# Reading a nanobody's interface with a rhodanese-like domain

The starting design is a nanobody that lies against a group of surface loops and the end of a helix on its target, a rhodanese-like domain-containing protein from Alphaproteobacteria. All three of its binding loops, the CDRs, take part. The structures here are models, so every effect on binding is a prediction rather than a measurement.

Target sequence: MKTSSDYLKEASAVVEKIDVQQGIERHKSGDAIFVDVRDSADIASTGTIAGALKIPRGFIEFAADDTTPFHNKALSKDQEIILVCGAGGMAALTGKTMMEMGYTNIKNVGGIGDWIKAEGPLEE

Starting nanobody: QVQLVETGGGLVQPGGSLRLSCTASGFDFSKKNMTWYRQAPGKQRELVAVIYGRNGYTNYTDSVRGRFTISRDNTKNMVYLQMNSLKPEDTAVYYCNVGSNESWGQGTQVTVSS

Modelled complex:
Amino acid sequence: MKTSSDYLKEASAVVEKIDVQQGIERHKSGDAIFVDVRDSADIASTGTIAGALKIPRGFIEFAADDTTPFHNKALSKDQEIILVCGAGGMAALTGKTMMEMGYTNIKNVGGIGDWIKAEGPLEE
Amino acid sequence: QVQLVETGGGLVQPGGSLRLSCTASGFDFSKKNMTWYRQAPGKQRELVAVIYGRNGYTNYTDSVRGRFTISRDNTKNMVYLQMNSLKPEDTAVYYCNVGSNESWGQGTQVTVSS
């Protein structure tokens, strides 16, 4: 039987992790789309990365699927997409799911707390 | 070097409309995410809207959703912000940007006052 640790190990093996300074440089460039996969209450309590899409982890398979009416059109398979969450684990799991769905340029920037500490661009 | 020139600001009554324009140069415009930010007196600059470069999808801060529309013209390297149903709290200097690039333009003043 798999544990949460097993799933996280598998996701981290395939989803590129970048640090916050790398994330801020990608944000400055205007080339990446940031996605915050936390629930709305958590986003409301801290804010999020400026301009980030707010798509909870539990909905990502539908938002990322271009064959459904739920598809978020900002999510295309070759777009650079950088995921954030509370501590980085849900972002890694989401990234693996999106890669299995055909996304080719997914990165995990970890937790929003480190972004805030580094004074990265925020909203709300 | 990135250059951004904002125009179209002005004084308008509550409920009125304005259309802001941004001319962008110094980078490959067509695939870049373009943004509008605003800064009211005594406040920090805040994101207002973004239009994504690859697919043209748009996103807005909640306070302007349904009233403001961001758009772009890749042939002219221009970004627009159509502002409808303006409120006094929309009073600010408006800036366009590529992503969150550090080199800001002069901005354009929007004043909503009766």

Residues are numbered sequentially along each chain, without an antibody numbering scheme. The nanobody's CDR1 and CDR3 follow the target from H27 to A32, while CDR2 covers the target's I33, L53 and A74 and reaches D78. Framework residue L47 rests on the target's A50. All mutations are in the nanobody, and each variant is built on and compared with the best design so far.

## The edges of the interface

What does R54L do in CDR2, where the arginine forms a salt bridge with the target's D78 and leans on Q79? It is predicted to be strongly deleterious. The variant has no reliable placement on the target, perhaps because leucine offers neither the charge nor the reach for this polar spot.

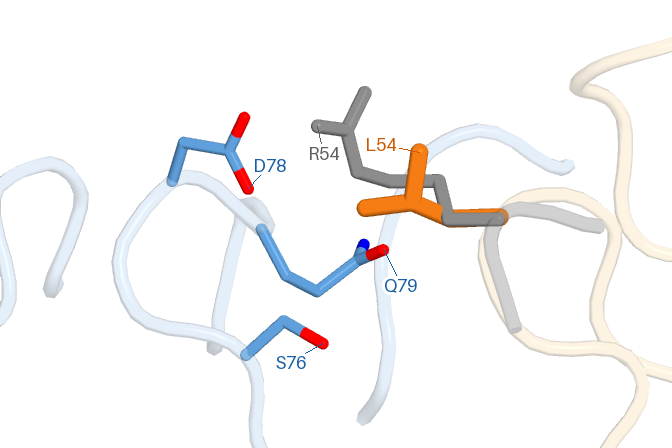
R54L is shown near the target's S76, D78 and Q79, with the old side chain gray, the new one orange and target residues blue. These views use one predicted model apiece and draw its polar contacts as dashes; the text follows the consensus of the predictions, so the two can differ.

How does E102K fare in CDR3, where the glutamate lies against the target's K28 in a salt bridge? This charge reversal is expected to reduce affinity sharply. No dependable complex emerges, and the likely cause is that an attraction has become a repulsion between lysines.

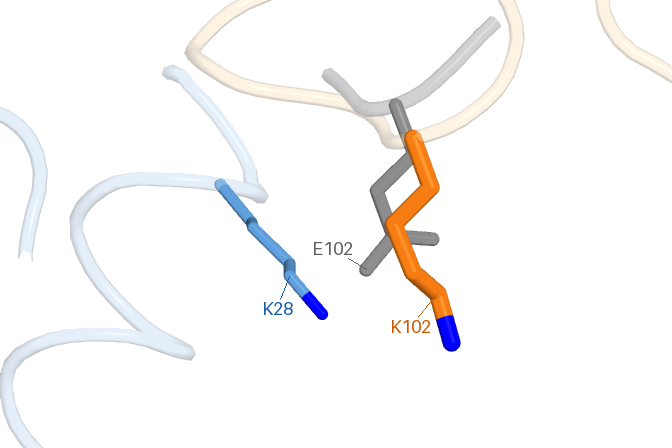
E102K is shown beside the target's K28.

What follows from N55Q, which lengthens a CDR2 residue that hydrogen-bonds to the backbone of the target's K73 and A74? The change is predicted to be neutral, and N55 stays. Glutamine touches both residues, keeps the bond to A74 and adds bonds to the target's S76 and Q79. It loses the bond to K73, so the gains and losses may cancel.

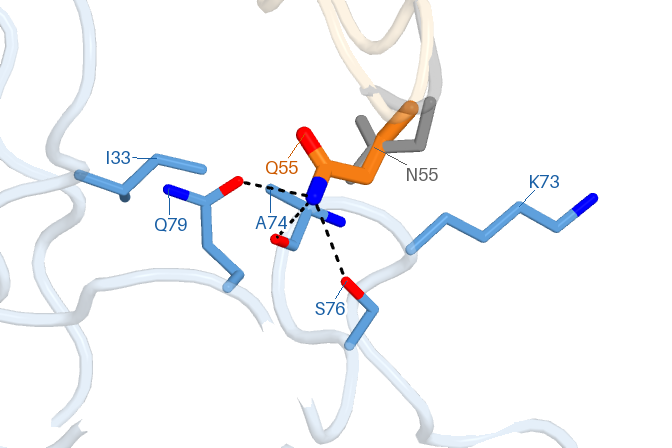
N55Q is shown with the target's I33, K73, A74, S76 and Q79.

## CDR1 and CDR3 along the target's G30 loop

What happens with N33I in CDR1, where asparagine sits against the target's G30 and hydrogen-bonds to the backbone of G30 and A32? It is expected to enhance affinity, and it is carried forward. Isoleucine keeps the main-chain bond and contact with G30 and now meets the target's own I33. That hydrophobic contact probably outweighs the lost side-chain bonds, even though the nanobody's N55 also lets go of the target's A74.

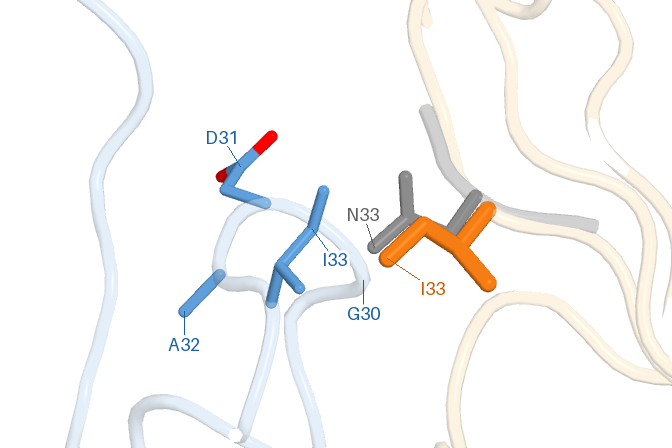
N33I is shown with the target's G30, D31, A32 and I33.

What comes of combining G99I, N101S and E102D in CDR3? Beforehand, G99 grazes the target's H27, K28 and G30, N101 shares a main-chain hydrogen bond with K28, and E102 pairs with its charge. The set is predicted to be highly damaging and leaves no credible binding arrangement. Crowding at position 99 is plausible, but no single mutation can be blamed.

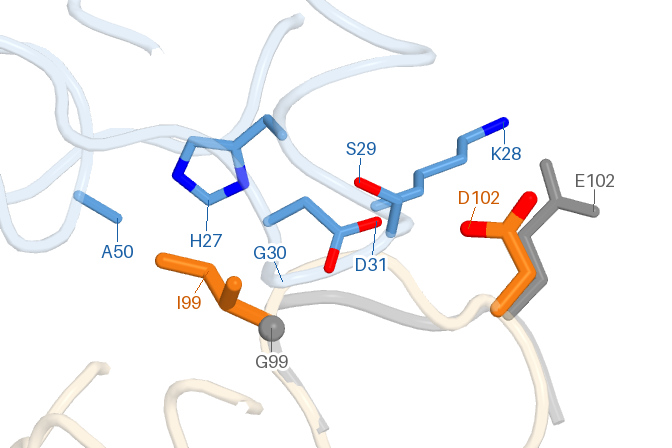
G99I and E102D are overlaid on the earlier design's pose, near the target's H27 to D31 and A50.

What about I33L, which swaps the isoleucine resting on the target's G30 and I33 for its isomer? A large loss of affinity is predicted, and the complex becomes uncertain. The contacts do not explain so steep a drop, though leucine branches farther from the backbone and may fit this space poorly.

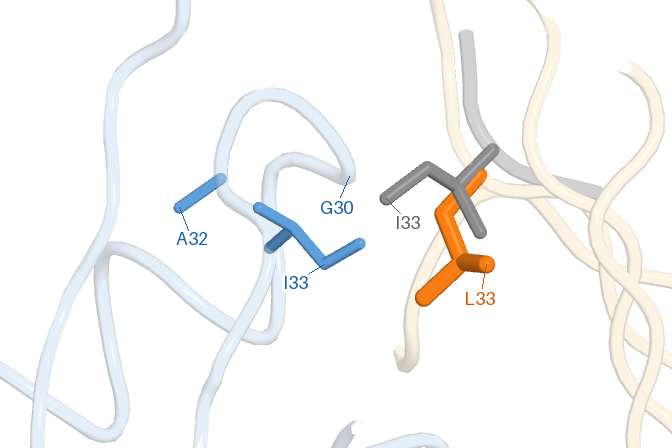
I33L is shown with the target's G30, A32 and I33.

What is the effect of G99D alone, at the glycine that skims the target's H27, K28 and G30? It is predicted to be severely deleterious, with no trustworthy pose. The site may lack room for a side chain, or CDR3 may need a backbone shape that glycine adopts most easily.

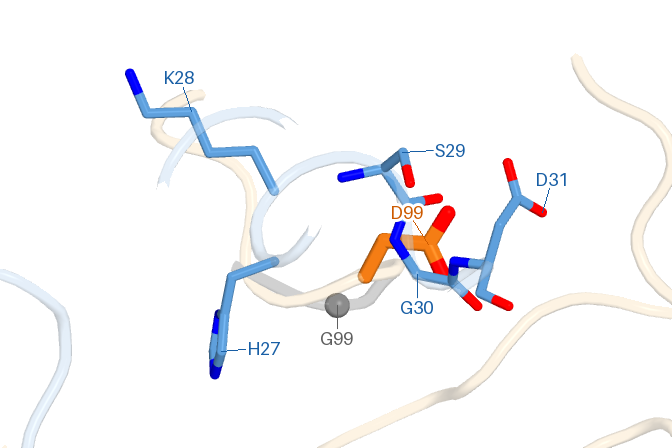
G99D is overlaid on the earlier design's pose, beside the target's H27 to D31.

## CDR2 over the target's L53 and A74

How do Y52Q, Y57N and S100E act together? Y52 covers the target's I33, L53 and A74 and bonds to the G51 backbone, while Y57 lies on L53 and A74. In CDR3, S100 bonds to the target's H27 and K28 backbone and touches P121. The trio is expected to reduce affinity greatly, and the nanobody finds no convincing position. Lost hydrophobic cover may contribute, although the effects cannot be separated.

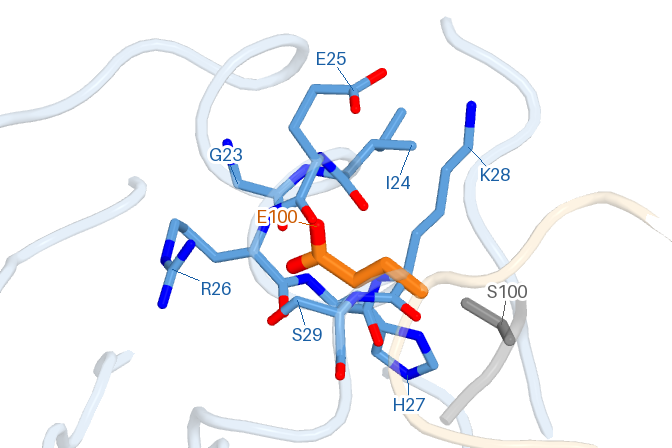
S100E is overlaid on the earlier design's pose, next to the target's G23 to S29.

What does Y57L do by itself to the tyrosine lying on the target's L53 and A74? The mutation is predicted to be very damaging. With no reliable complex to inspect, the reason is unclear, but hydrophobic character alone appears insufficient here.

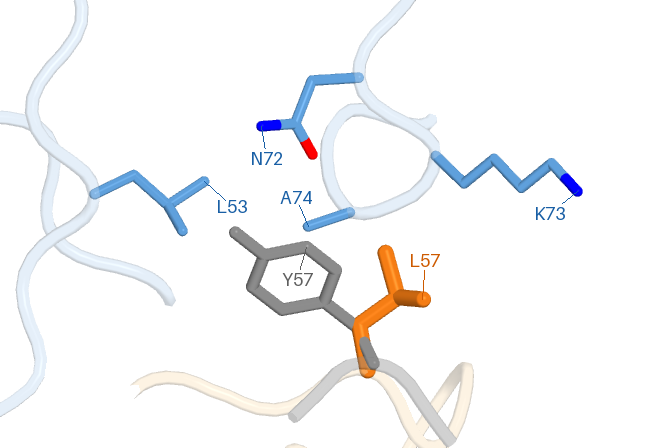
Y57L is shown with the target's L53, N72, K73 and A74.

What results from N55D, which puts a charge where asparagine now bonds only to the backbone of the target's K73? Predicted affinity falls steeply. The nanobody adopts a different pose, with D55 near the like-charged E16 of the target. Aspartate cannot donate a hydrogen bond as an amide does, which may make it a poor partner for the original backbone site.

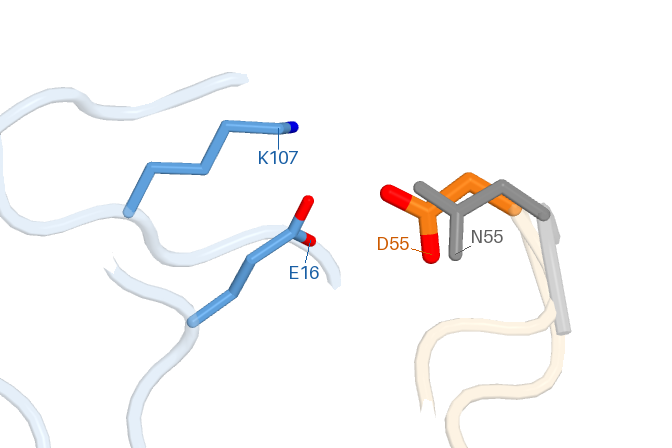
N55D is shown near the target's E16 and K107, with the old binder laid onto the new pose.

And N55Y, which gives that same partner of the target's K73 an aromatic ring? It is predicted to be deleterious, though less dramatically. Tyrosine leans on K73 without the backbone bond, suggesting that an amide suits this spot better than a bulky ring.

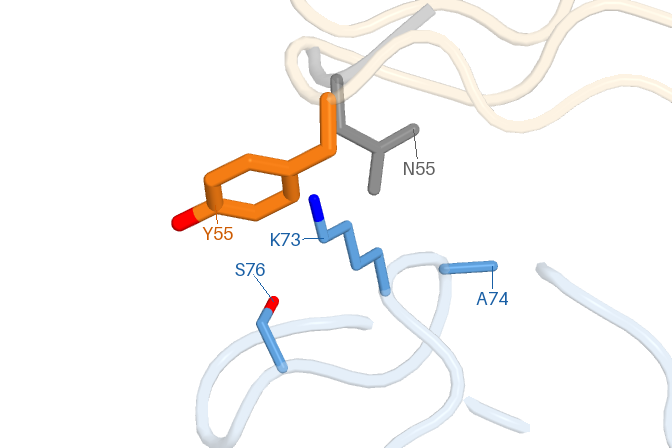
N55Y is shown with the target's K73, A74 and S76.

## Across the three CDRs

How does the combination of I33Q, S100H and E102D fare? The nanobody's I33 rests on the target's G30 and I33, S100 contacts H27, K28 and P121, and E102 forms the salt bridge with K28. Together the mutations are predicted to be beneficial, and all three are kept.

Q33 holds on to G30 and trades the hydrophobic contact for a bond to the target's A32 backbone. H100 lies against the target's H27 and A50 and bonds main chain to main chain with K28, while D102 preserves the salt bridge. The gain may reflect a closer fit along this stretch, but it belongs to the set as a whole.

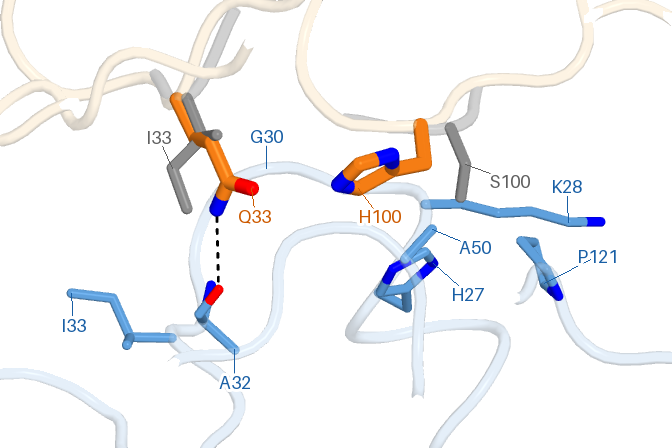
S100H and I33Q are shown with the target's H27, K28, G30, A32, I33, A50 and P121.

What do R54Y, Y57D and G99V bring? R54 pairs with the target's D78 and touches Q79, Y57 contacts L53, N72 and A74 and bonds to N72, and G99 brushes K28 and G30. The variant is expected to reduce affinity drastically and has no dependable pose. Replacing R54 or G99 was already costly in single mutations, so several causes are possible.

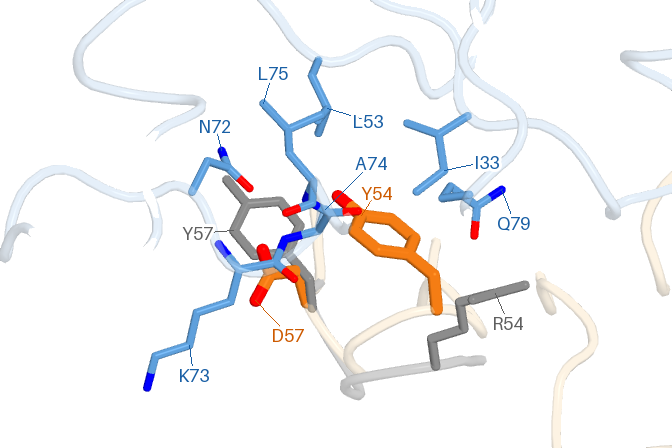
R54Y and Y57D are overlaid on the earlier design's pose, near the target's I33, L53, N72 to L75 and Q79.

What happens when Y52W, V98T and G99E are made together? Y52 spans the target's I33, L53 and A74 and bonds to G51, whereas V98 only grazes K28 and S29, and G99 skims K28 and G30. A strongly damaging effect is predicted, without a credible complex. Tryptophan may be too large, but the loss of G99 could account for the result by itself.

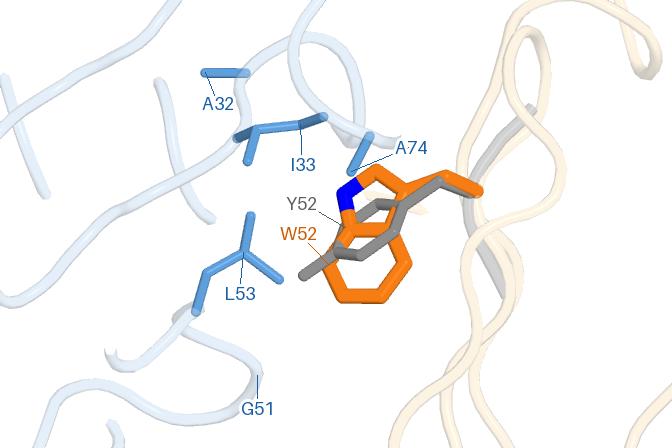
Y52W is overlaid on the earlier design's pose, with the target's A32, I33, G51, L53 and A74.

How does Y57F compare, removing the hydroxyl from a ring that contacts the target's L53, N72 and A74 and bonds to N72? It is predicted to be tolerated, with no clear gain, so tyrosine stays for now. Phenylalanine touches the same residues without the hydrogen bond, which suggests that the bond adds little.

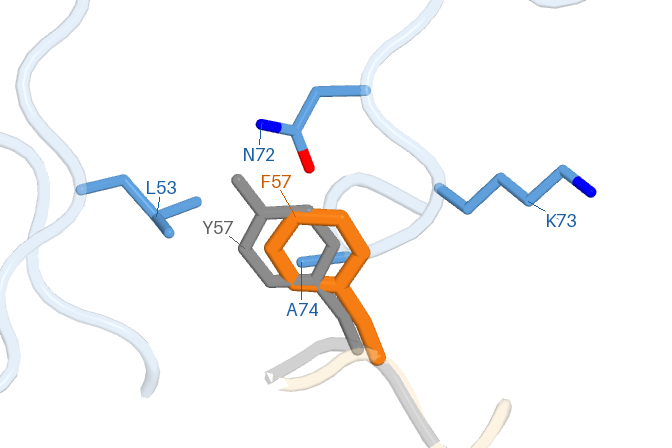
Y57F is shown with the target's L53, N72, K73 and A74.

What is the joint effect of K32R, Y52R and Y57D? K32 forms a salt bridge with the target's D31 and bonds to the S29 backbone, while Y52 and Y57 share the surface around L53 and A74. These mutations are predicted to be highly deleterious, and no reliable pose remains. Placing charges on a hydrophobic patch is a likely cost, though none of the mutations is tested alone.

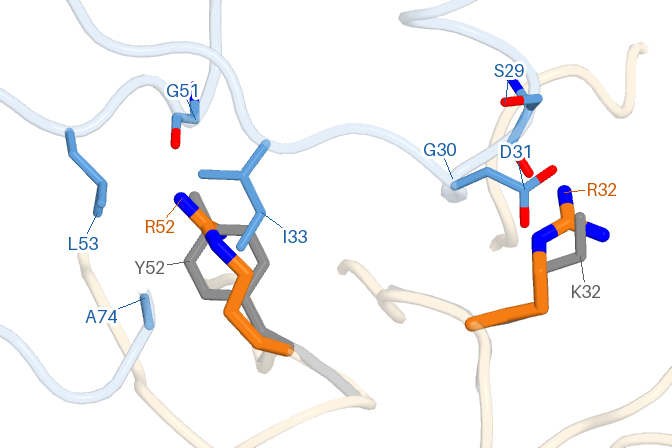
Y52R and K32R are overlaid on the earlier design's pose, with the target's S29 to D31, I33, G51, L53 and A74.

What about Y57G, which removes the side chain lying on the target's L53, N72 and A74? The change is predicted to be advantageous and joins the best design so far. G57 merely brushes the target's K73, and N55 loses its bond to that residue, but the nanobody's N59 gains one to the target's A52 backbone. Glycine may let CDR2 settle differently, an option that leucine would not offer.

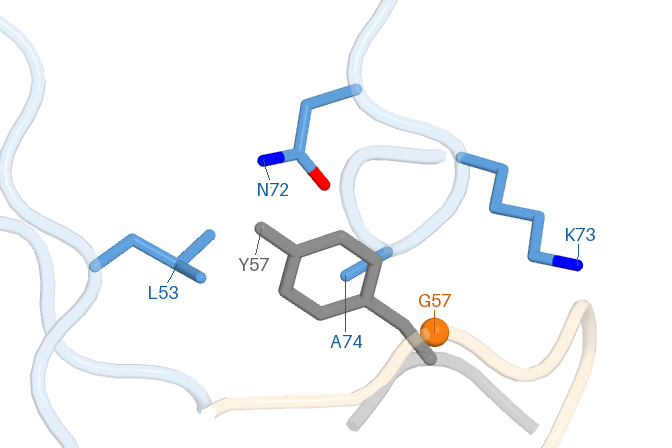
Y57G is shown with the target's L53, N72, K73 and A74.

## CDR3 beside the target's K28

What does V98E do at a valine that only grazes the target's K28 and S29? It is expected to reduce affinity, and valine stays. Glutamate remains just as peripheral and forms no salt bridge, while the nanobody's K32 loses its close packing against the target's D31. The new charge may disturb the neighboring loop without finding a partner.

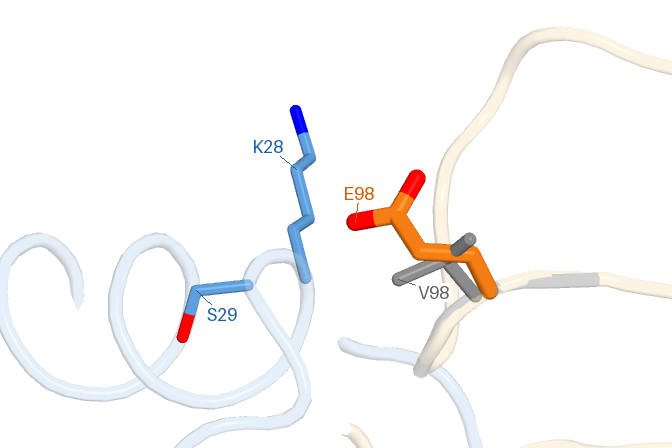
V98E is shown with the target's K28 and S29.

How does N101E fare, at the residue whose main chain bonds to that of the target's K28? The prediction is neutral, so N101 is retained. Glutamate rests against K28 with neither that bond nor a salt bridge, apparently an even exchange.

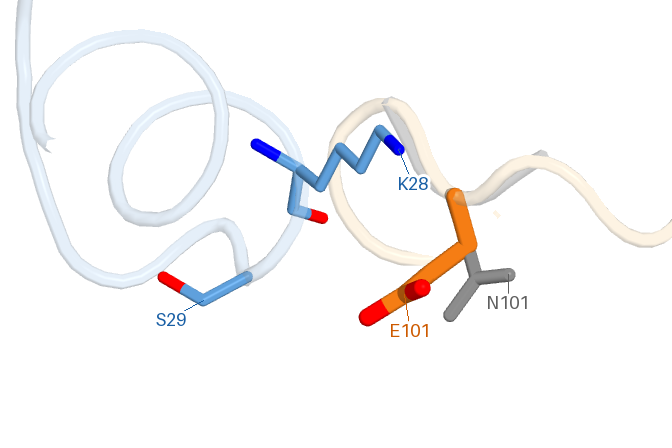
N101E is shown with the target's K28 and S29.

## The whole interface

The best design overall carries N33Q, Y57G, S100H and E102D relative to the start. Its predicted binding is far stronger, and its interface is modeled with confidence, although framework R65 sits near the like-charged K54 of the target.

Final nanobody: QVQLVETGGGLVQPGGSLRLSCTASGFDFSKKQMTWYRQAPGKQRELVAVIYGRNGGTNYTDSVRGRFTISRDNTKNMVYLQMNSLKPEDTAVYYCNVGHNDSWGQGTQVTVSS

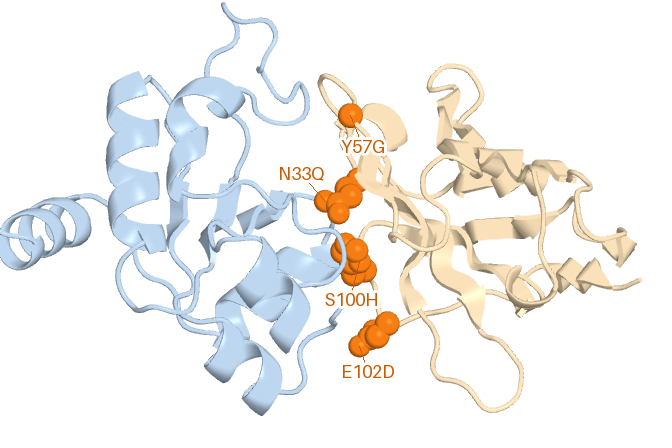
The final complex is shown with the target pale blue, the nanobody pale orange and the side chains that differ from the start as orange spheres.

The predictions favor a binder that follows the target's backbone from K28 to A32 and matches the charges there, with an acidic residue at position 102 for K28 and lysine at 32 for D31. Position 33 is selective about shape: isoleucine works, as does glutamine in company with H100 and D102, while leucine fares badly. Glycine is favored at 99.

On the hydrophobic side, the models retain Y52 over the target's I33, L53 and A74, although Y52 is never changed alone, and place L47 and H100 against A50. Position 57 does best as glycine, with N59 reaching the target's A52 backbone, and it also accepts tyrosine or phenylalanine. An amide at 55 and arginine at 54 are the safer choices, though neither is among the final design's main contacts. The predictions argue against leucine at 33, 54 or 57, lysine at 102, tyrosine at 55, and acidic side chains at 55, 98 or 99.